# Fitting a minibinder to a thioredoxin surface

A site built largely from loops poses a mixed chemical problem. Its exposed backbone and charged side chains are comfortable in water, so a binder must cover the nonpolar surface among them without stranding polar groups. Here the site belongs to a putative thioredoxin from Methanosphaera stadtmanae.

Target sequence: MVVLLEVFTSKNCPFCPKAIAAVEEAVKELGSQVEYKHYDVDEDVDKTMEYKIMSVPTIVVNGRVAFRDAPEPKRLISKIKRNMK

Starting minibinder, 92 residues: GLREEFERFFEENDVPEYFVYAPRAVMSGHNEPDPRLMYMVMMREIKKLSKKERKAVKRMLKMMIEKARQGELPVSEEMFNVFLAALDELNN

Computed backbone of the complex, before any changes:
Amino acid sequence: MVVLLEVFTSKNCPFCPKAIAAVEEAVKELGSQVEYKHYDVDEDVDKTMEYKIMSVPTIVVNGRVAFRDAPEPKRLISKIKRNMK
Amino acid sequence: GLREEFERFFEENDVPEYFVYAPRAVMSGHNEPDPRLMYMVMMREIKKLSKKERKAVKRMLKMMIEKARQGELPVSEEMFNVFLAALDELNN
């Protein structure tokens, strides 16, 4: 079961680097079990509107918004694992 | 407090989830919505609301505007203008 992990950021976003770092750690740990996509809300407008993204960073797991913050890597990995059923 | 007041309002009304997110984010002080993104989402979603949902969202927006004017809901001028624009759109 591959979990789709979609991350939304913008330029001039103070917490986005922390969110990206957590996502990269999760991808490194979970490998092929995670498909990772990174979107910029100003460039990827259609995708941003699809999930009704109103803040950054936002992390979407299997098409559902999971975090509207920069979670610690362990919290993110735990959320992803719960979605691997 | 203010959060409890809004949460009771949300329980008593059929406010769509994406409209409830903004006041929750503002009151938490964590990851406040981007005014531009919120405007884009709200303008698109207002067109999809049922008559009952429009009434609920109008009441919510009026409450948010009132609290903001009283200094109880600390929002930027940009965000306040988003609330006004959304209410105006609902009055069409």

Every structure and every change in binding described here is computed, not measured. Each candidate is made from and compared with the template, the best design so far. The starting design has no reliable placement on the target, so what its residues touch is unknown.

## H30G and L37I

Binder His30, in a loop, loses its side chain, and Leu37 in helix 3 becomes its beta-branched isomer. The predicted call: worse. No dependable pose emerges to explain why.

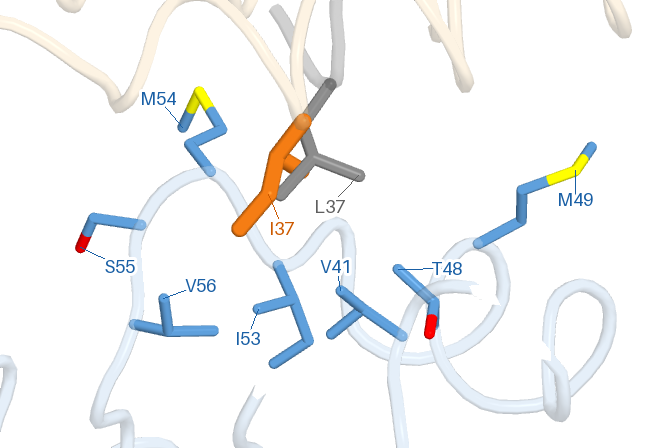
L37I near target Thr48, Ile53 and Met54, with the old side chain gray, the new one orange and target residues blue. Here and below, any dashes link polar atoms that lie close in one sampled model; the text goes by what most predictions agree on, which may be fewer bonds.

## N31S and M38Q

The binder's loop residue Asn31 shortens, while Met38 in helix 3 turns polar. This variant is predicted to associate less readily than the template, and its placement stays uncertain.

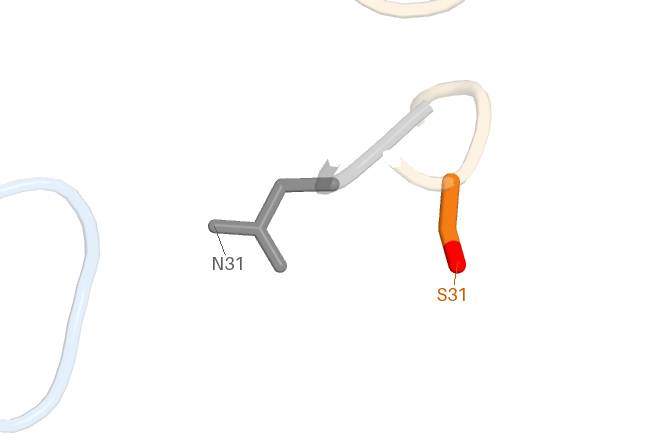
N31S, with the old binder laid onto the new pose and no target residue close enough to draw.

## Y18Q and R36N

Amides replace the binder's loop Tyr18 and helix 3 Arg36. Following these mutations, predicted binding is reduced. There are no trustworthy contacts to interpret.

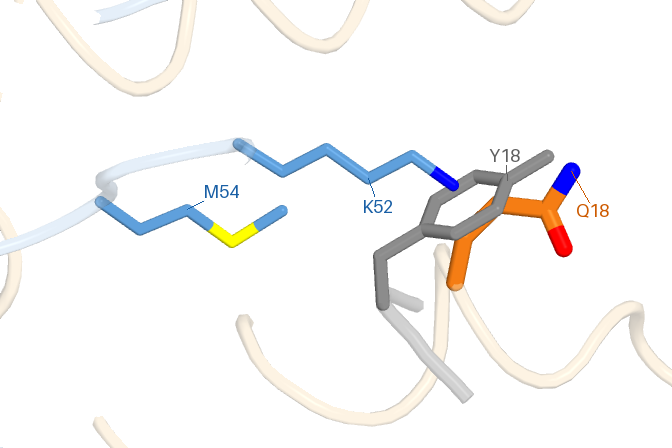
Y18Q with target Lys52 and Met54.

## P33E and R44N

Binder Pro33 in the loop becomes acidic, and Arg44 in helix 3 loses its charge. The pair is likely detrimental to modelled binding. The binder is now more negative, but without a pose the cause stays open.

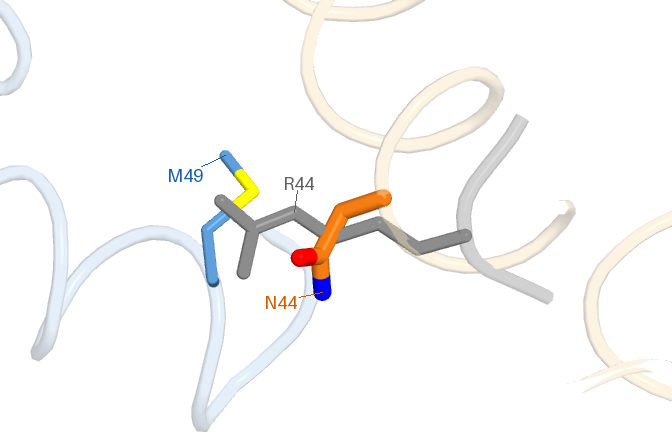
R44N beside target Met49.

## P33A and E45R

Alanine frees the binder's backbone at Pro33, and Glu45 in helix 3 reverses charge. The computed call: worse. The interface remains unresolved.

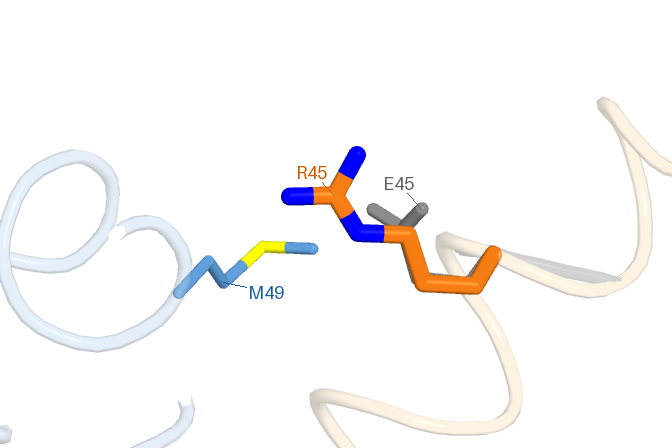
E45R near target Met49, with the old binder overlaid on the new pose.

## Y21G and R36A

The binder sheds two large side chains, Tyr21 in helix 2 and Arg36 in helix 3. The variant is expected to associate less readily. Glycine may weaken the helix, though no reliable complex supports that inference.

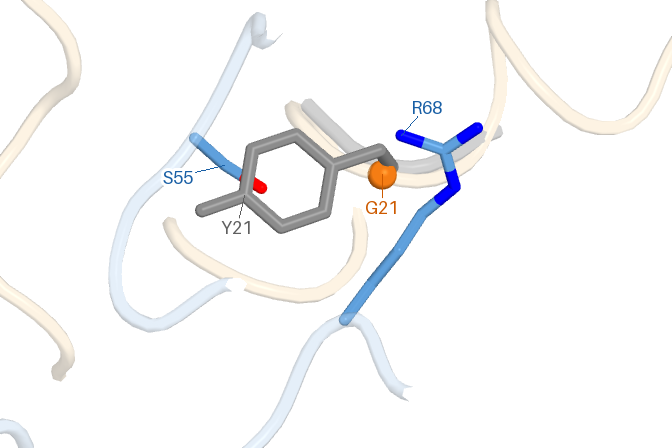
Y21G with target Ser55 and Arg68, the old binder superimposed on the new pose.

## E32D and L37I

The binder's loop Glu32 shortens but keeps its charge, and Leu37 again becomes isoleucine. Modelled binding is reduced, with no settled pose. Both candidates carrying L37I lose, but neither isolates it.

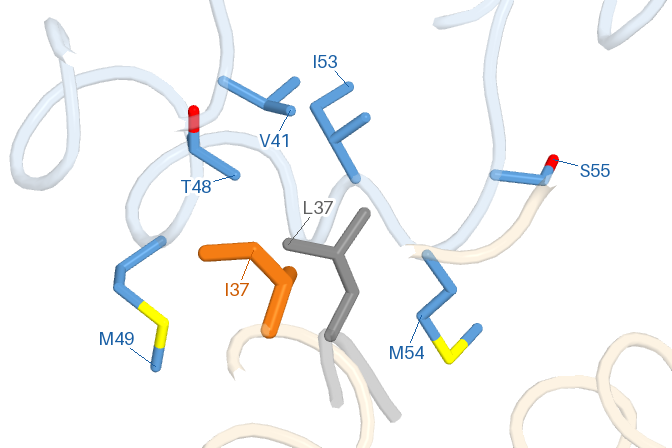
L37I among target Val41, Thr48, Ile53 and Met54.

## R36F and M38T

In binder helix 3, Arg36 becomes aromatic and Met38 becomes small and beta-branched. The prediction marks the pair as detrimental, and offers no firm contacts to account for it.

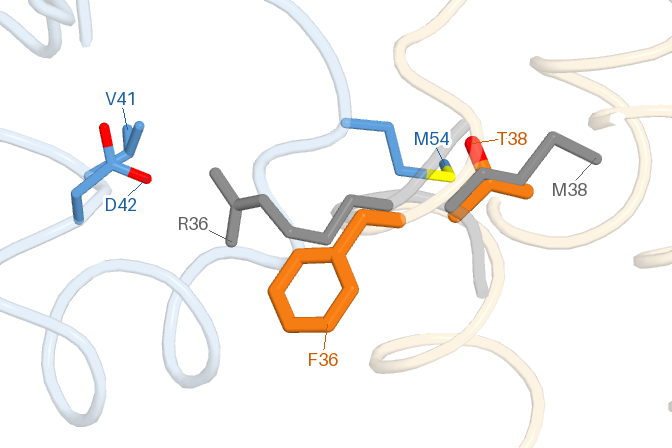
M38T and R36F with target Val41, Asp42 and Met54.

## Y21N and N31V

Binder Tyr21 trades its ring for an amide, while Asn31 trades its amide for a nonpolar branch. The predicted call: worse. How this candidate docks is unclear.

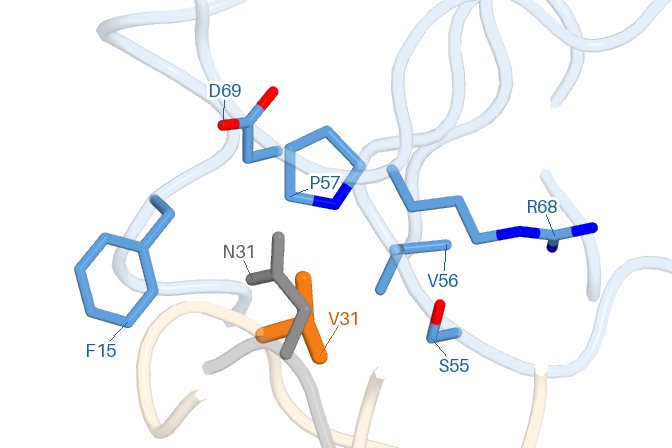
N31V near target Ser55, Arg68 and Asp69.

## L37M and R44M

Flexible methionines replace Leu37 and Arg44 along binder helix 3. The variant is computed to associate less readily, and it finds no convincing orientation.

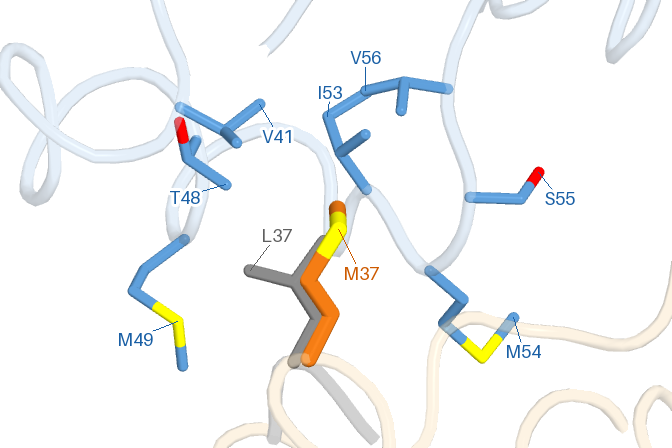
L37M with target Thr48, Met49, Ile53 and Met54.

## P33L and M38R

Binder Pro33 becomes leucine, and Met38 gives way to a positive charge. After these mutations, predicted binding falls. The geometry is too uncertain to supply a reason.

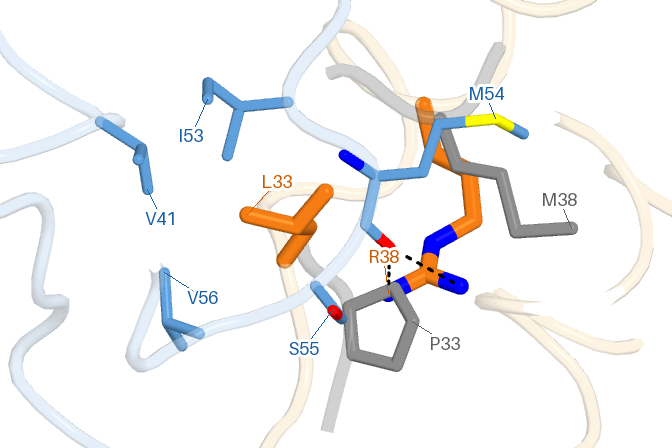
P33L and M38R near target Ile53, Met54 and Ser55, with the old binder laid onto the new pose.

## H30R and V41F

The binder's loop His30 becomes arginine, and its Val41 in helix 3 grows into phenylalanine. The pair is likely detrimental to computed binding, again without a dependable pose.

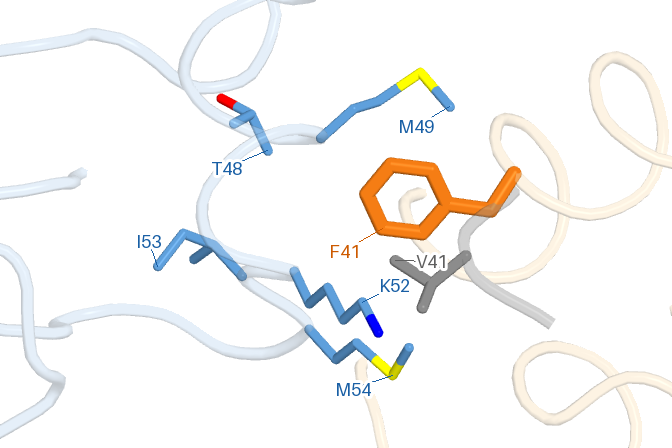
V41F beside target Met49, Lys52 and Met54.

## Y18P and E32K

In the binder's loops, Tyr18 becomes proline and Glu32 reverses charge. The predicted call: better. This candidate becomes the template, and its contacts can be read.

Binder Pro18 rests against target Lys52, while binder Lys32 only grazes target Ser55. Proline may stiffen its loop in a useful shape, and the charge reversal may help seat the neighbouring loop. These modest contacts do not reveal which mutation matters.

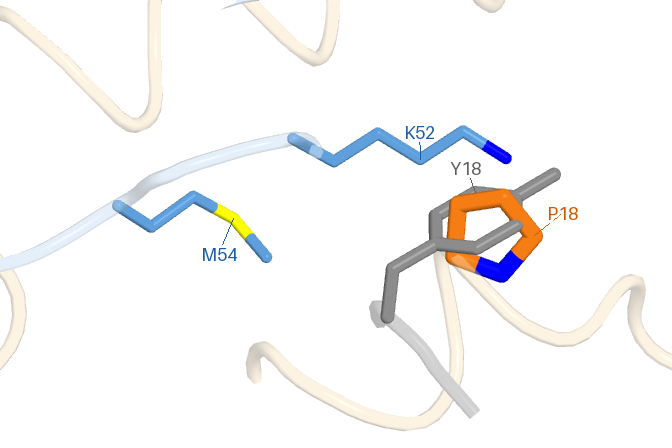
Y18P with target Lys52 and Met54.

## G29P and D34S

Both mutations lie in one binder loop. Gly29 has no lasting target contact, and Asp34 shares a backbone-to-backbone hydrogen bond with target Met54. The variant is predicted to associate far more readily, and it becomes the template.

Pro29 brushes target Phe15, and Ser34 keeps the backbone bond. Elsewhere, binder Lys32 gains a hydrogen bond to the backbone of target Asn12 and pairs its own backbone with that of target Val56. Binder Leu37 shifts from target Ser55 to Thr48, while binder Tyr21 and Asn31 lose their packing against target Met54 and Arg68, respectively. Plausibly, a stiffer, less acidic loop settles where it can satisfy more exposed target backbone, though neither mutation can be credited alone.

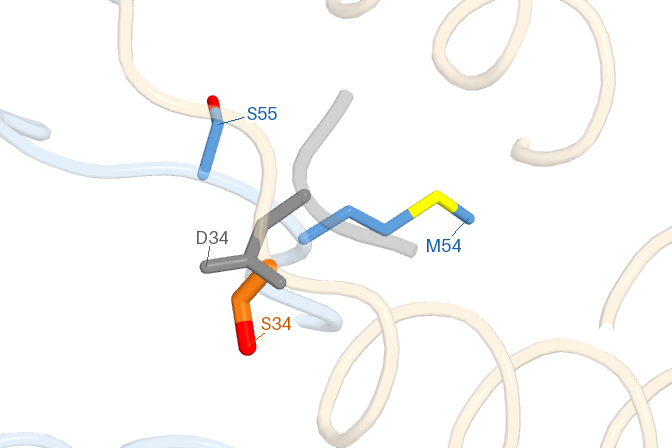
D34S alongside target Met54 and Ser55.

## H30W and V41F

Two binder residues become large aromatics. His30 lightly touches target Phe15, Pro57, Asp69 and Ala70, while binder Val41 nestles among target Met49, Lys52 and Met54. Following these mutations, predicted binding is greatly reduced.

The defined pose disappears. Phenylalanine may overfill the space that valine occupies, although tryptophan could also crowd the loop.

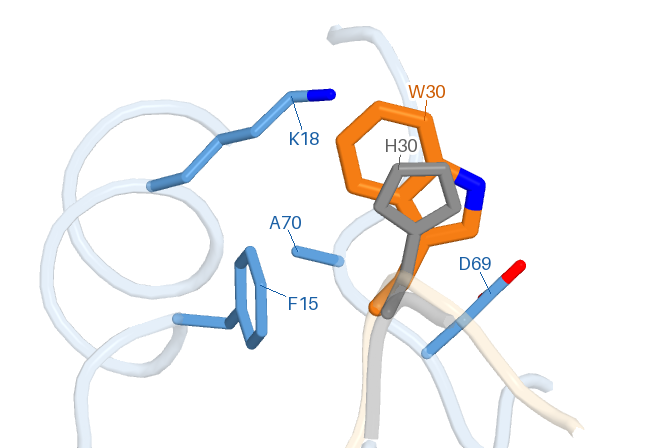
H30W with target Phe15, Lys18, Asp69 and Ala70.

## H30Q and E45D

Binder His30, with its glancing contacts, becomes glutamine. Binder Glu45, which lies against target Lys52 and forms a salt bridge with it, shortens by one carbon. The pair is likely detrimental to modelled binding.

Gln30 meets target Phe15 and hydrogen-bonds to target Lys18, and binder Asn31 gains a bond to the backbone of target Pro57. Asp45 keeps the salt bridge but loses the packing. That loss may outweigh the gains, since new hydrogen bonds often merely replace bonds to water.

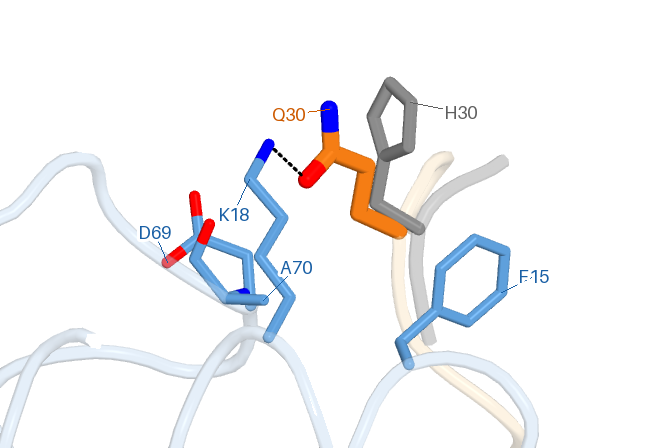
H30Q near target Phe15 and Lys18.

## N31D and V41R

Charges enter at two binder positions. Asn31 touches target Ser55 and hydrogen-bonds to both it and the backbone of target Arg68; binder Val41 sits against target Met49, Lys52 and Met54. The computed call: far worse.

No reliable pose survives. Aspartate lacks asparagine's side-chain hydrogen-bond donor, and arginine brings bulk and positive charge near target Lys52. Either could be responsible.

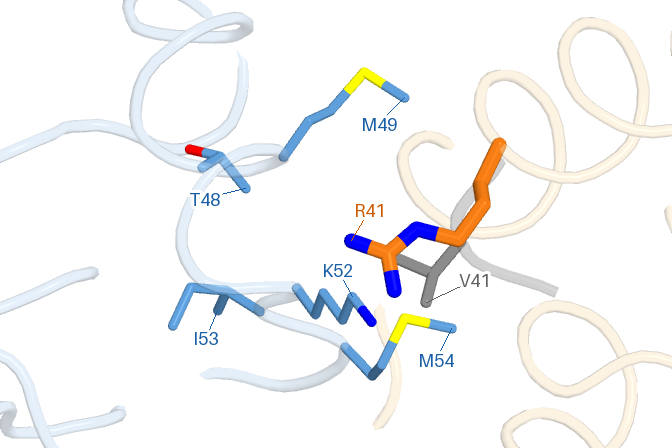
V41R among target Met49, Lys52 and Met54.

## K32R and V41Y

Binder Lys32, bonded to the target backbone at Asn12 and Val56, becomes arginine. Binder Val41, beside the two target methionines and Lys52, becomes tyrosine. This variant is expected to associate far less readily than the template.

Its placement becomes uncertain. Every candidate that enlarges binder position 41 loses, which suggests limited room, although each carries a second mutation.

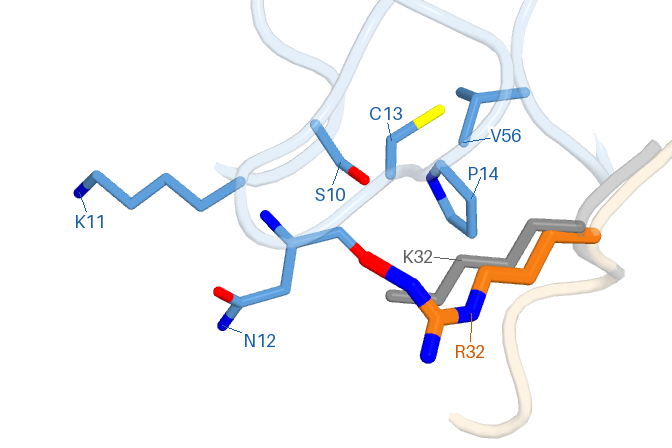
K32R with target Lys11, Asn12, Cys13 and Val56.

## N31V and K55R

Binder Asn31 gives up the amide it uses near target Ser55 and the Arg68 backbone, its hydrogen-bond partners. Binder Lys55, in helix 4 and without steady target contact, becomes arginine. Following these mutations, predicted binding is enhanced, and both are carried forward.

Val31 packs against target Ser55 and Asp69, while Arg55 still makes no lasting contact. Binder Lys32 adds a hydrogen bond to the backbone of target Lys11 and leans on target Cys13. Valine is the likelier contributor, perhaps by favouring an extended backbone that positions its neighbour, but it is not isolated. N31V loses when paired with Y21N in the starting design, so any benefit may depend on the accompanying mutation or an already seated loop.

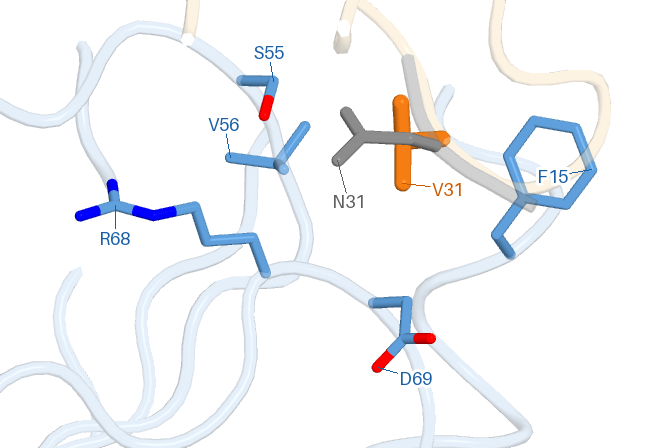
N31V with target Ser55, Val56, Arg68 and Asp69.

## What this target wants from a binder

The best design carries Y18P, G29P, N31V, E32K, D34S and K55R. It is predicted to bind far better than the start, with a confidently modelled interface.

Final sequence: GLREEFERFFEENDVPEPFVYAPRAVMSPHVKPSPRLMYMVMMREIKKLSKKERRAVKRMLKMMIEKARQGELPVSEEMFNVFLAALDELNN

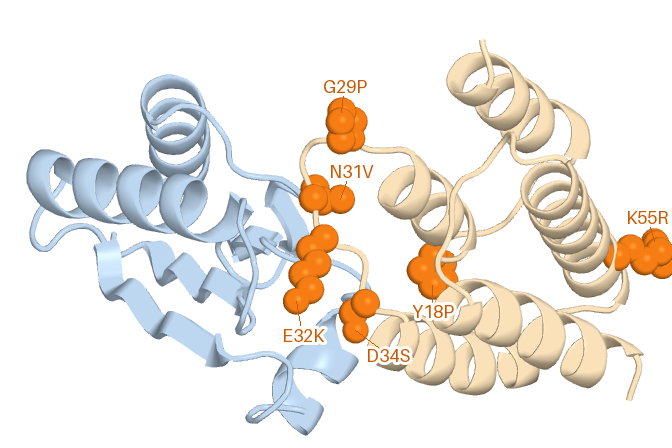
The final complex, with the target pale blue, the binder pale orange and side chains that differ from the start as orange spheres.

The predictions favor a loop that satisfies the target's exposed backbone. Binder Lys32 and Ser34 pair, main chain to main chain, with target Val56 and Met54, and the lysine also reaches the backbone of target Lys11 and Asn12. Proline at binder position 29 and compact valine at 31 appear to suit this arrangement.

They also favor a helix with a nonpolar face over target Met49 and Met54. Binder Leu37, Met38, Met40 and Val41 supply it, and binder Arg44 both touches Met49 and hydrogen-bonds to its backbone. At the edges, binder Tyr21 rests on target Arg68, while binder Pro18 and Glu45 meet target Lys52, where an acid long enough to pack as well as pair charges seems preferable. Binder Lys48 leaves a like charge near that lysine, an untested possible liability.

The predictions argue against bulky or charged replacements for binder Val41 and, more tentatively, against shortening Glu45 or replacing His30. Because the mutations come in pairs, each preference remains an inference.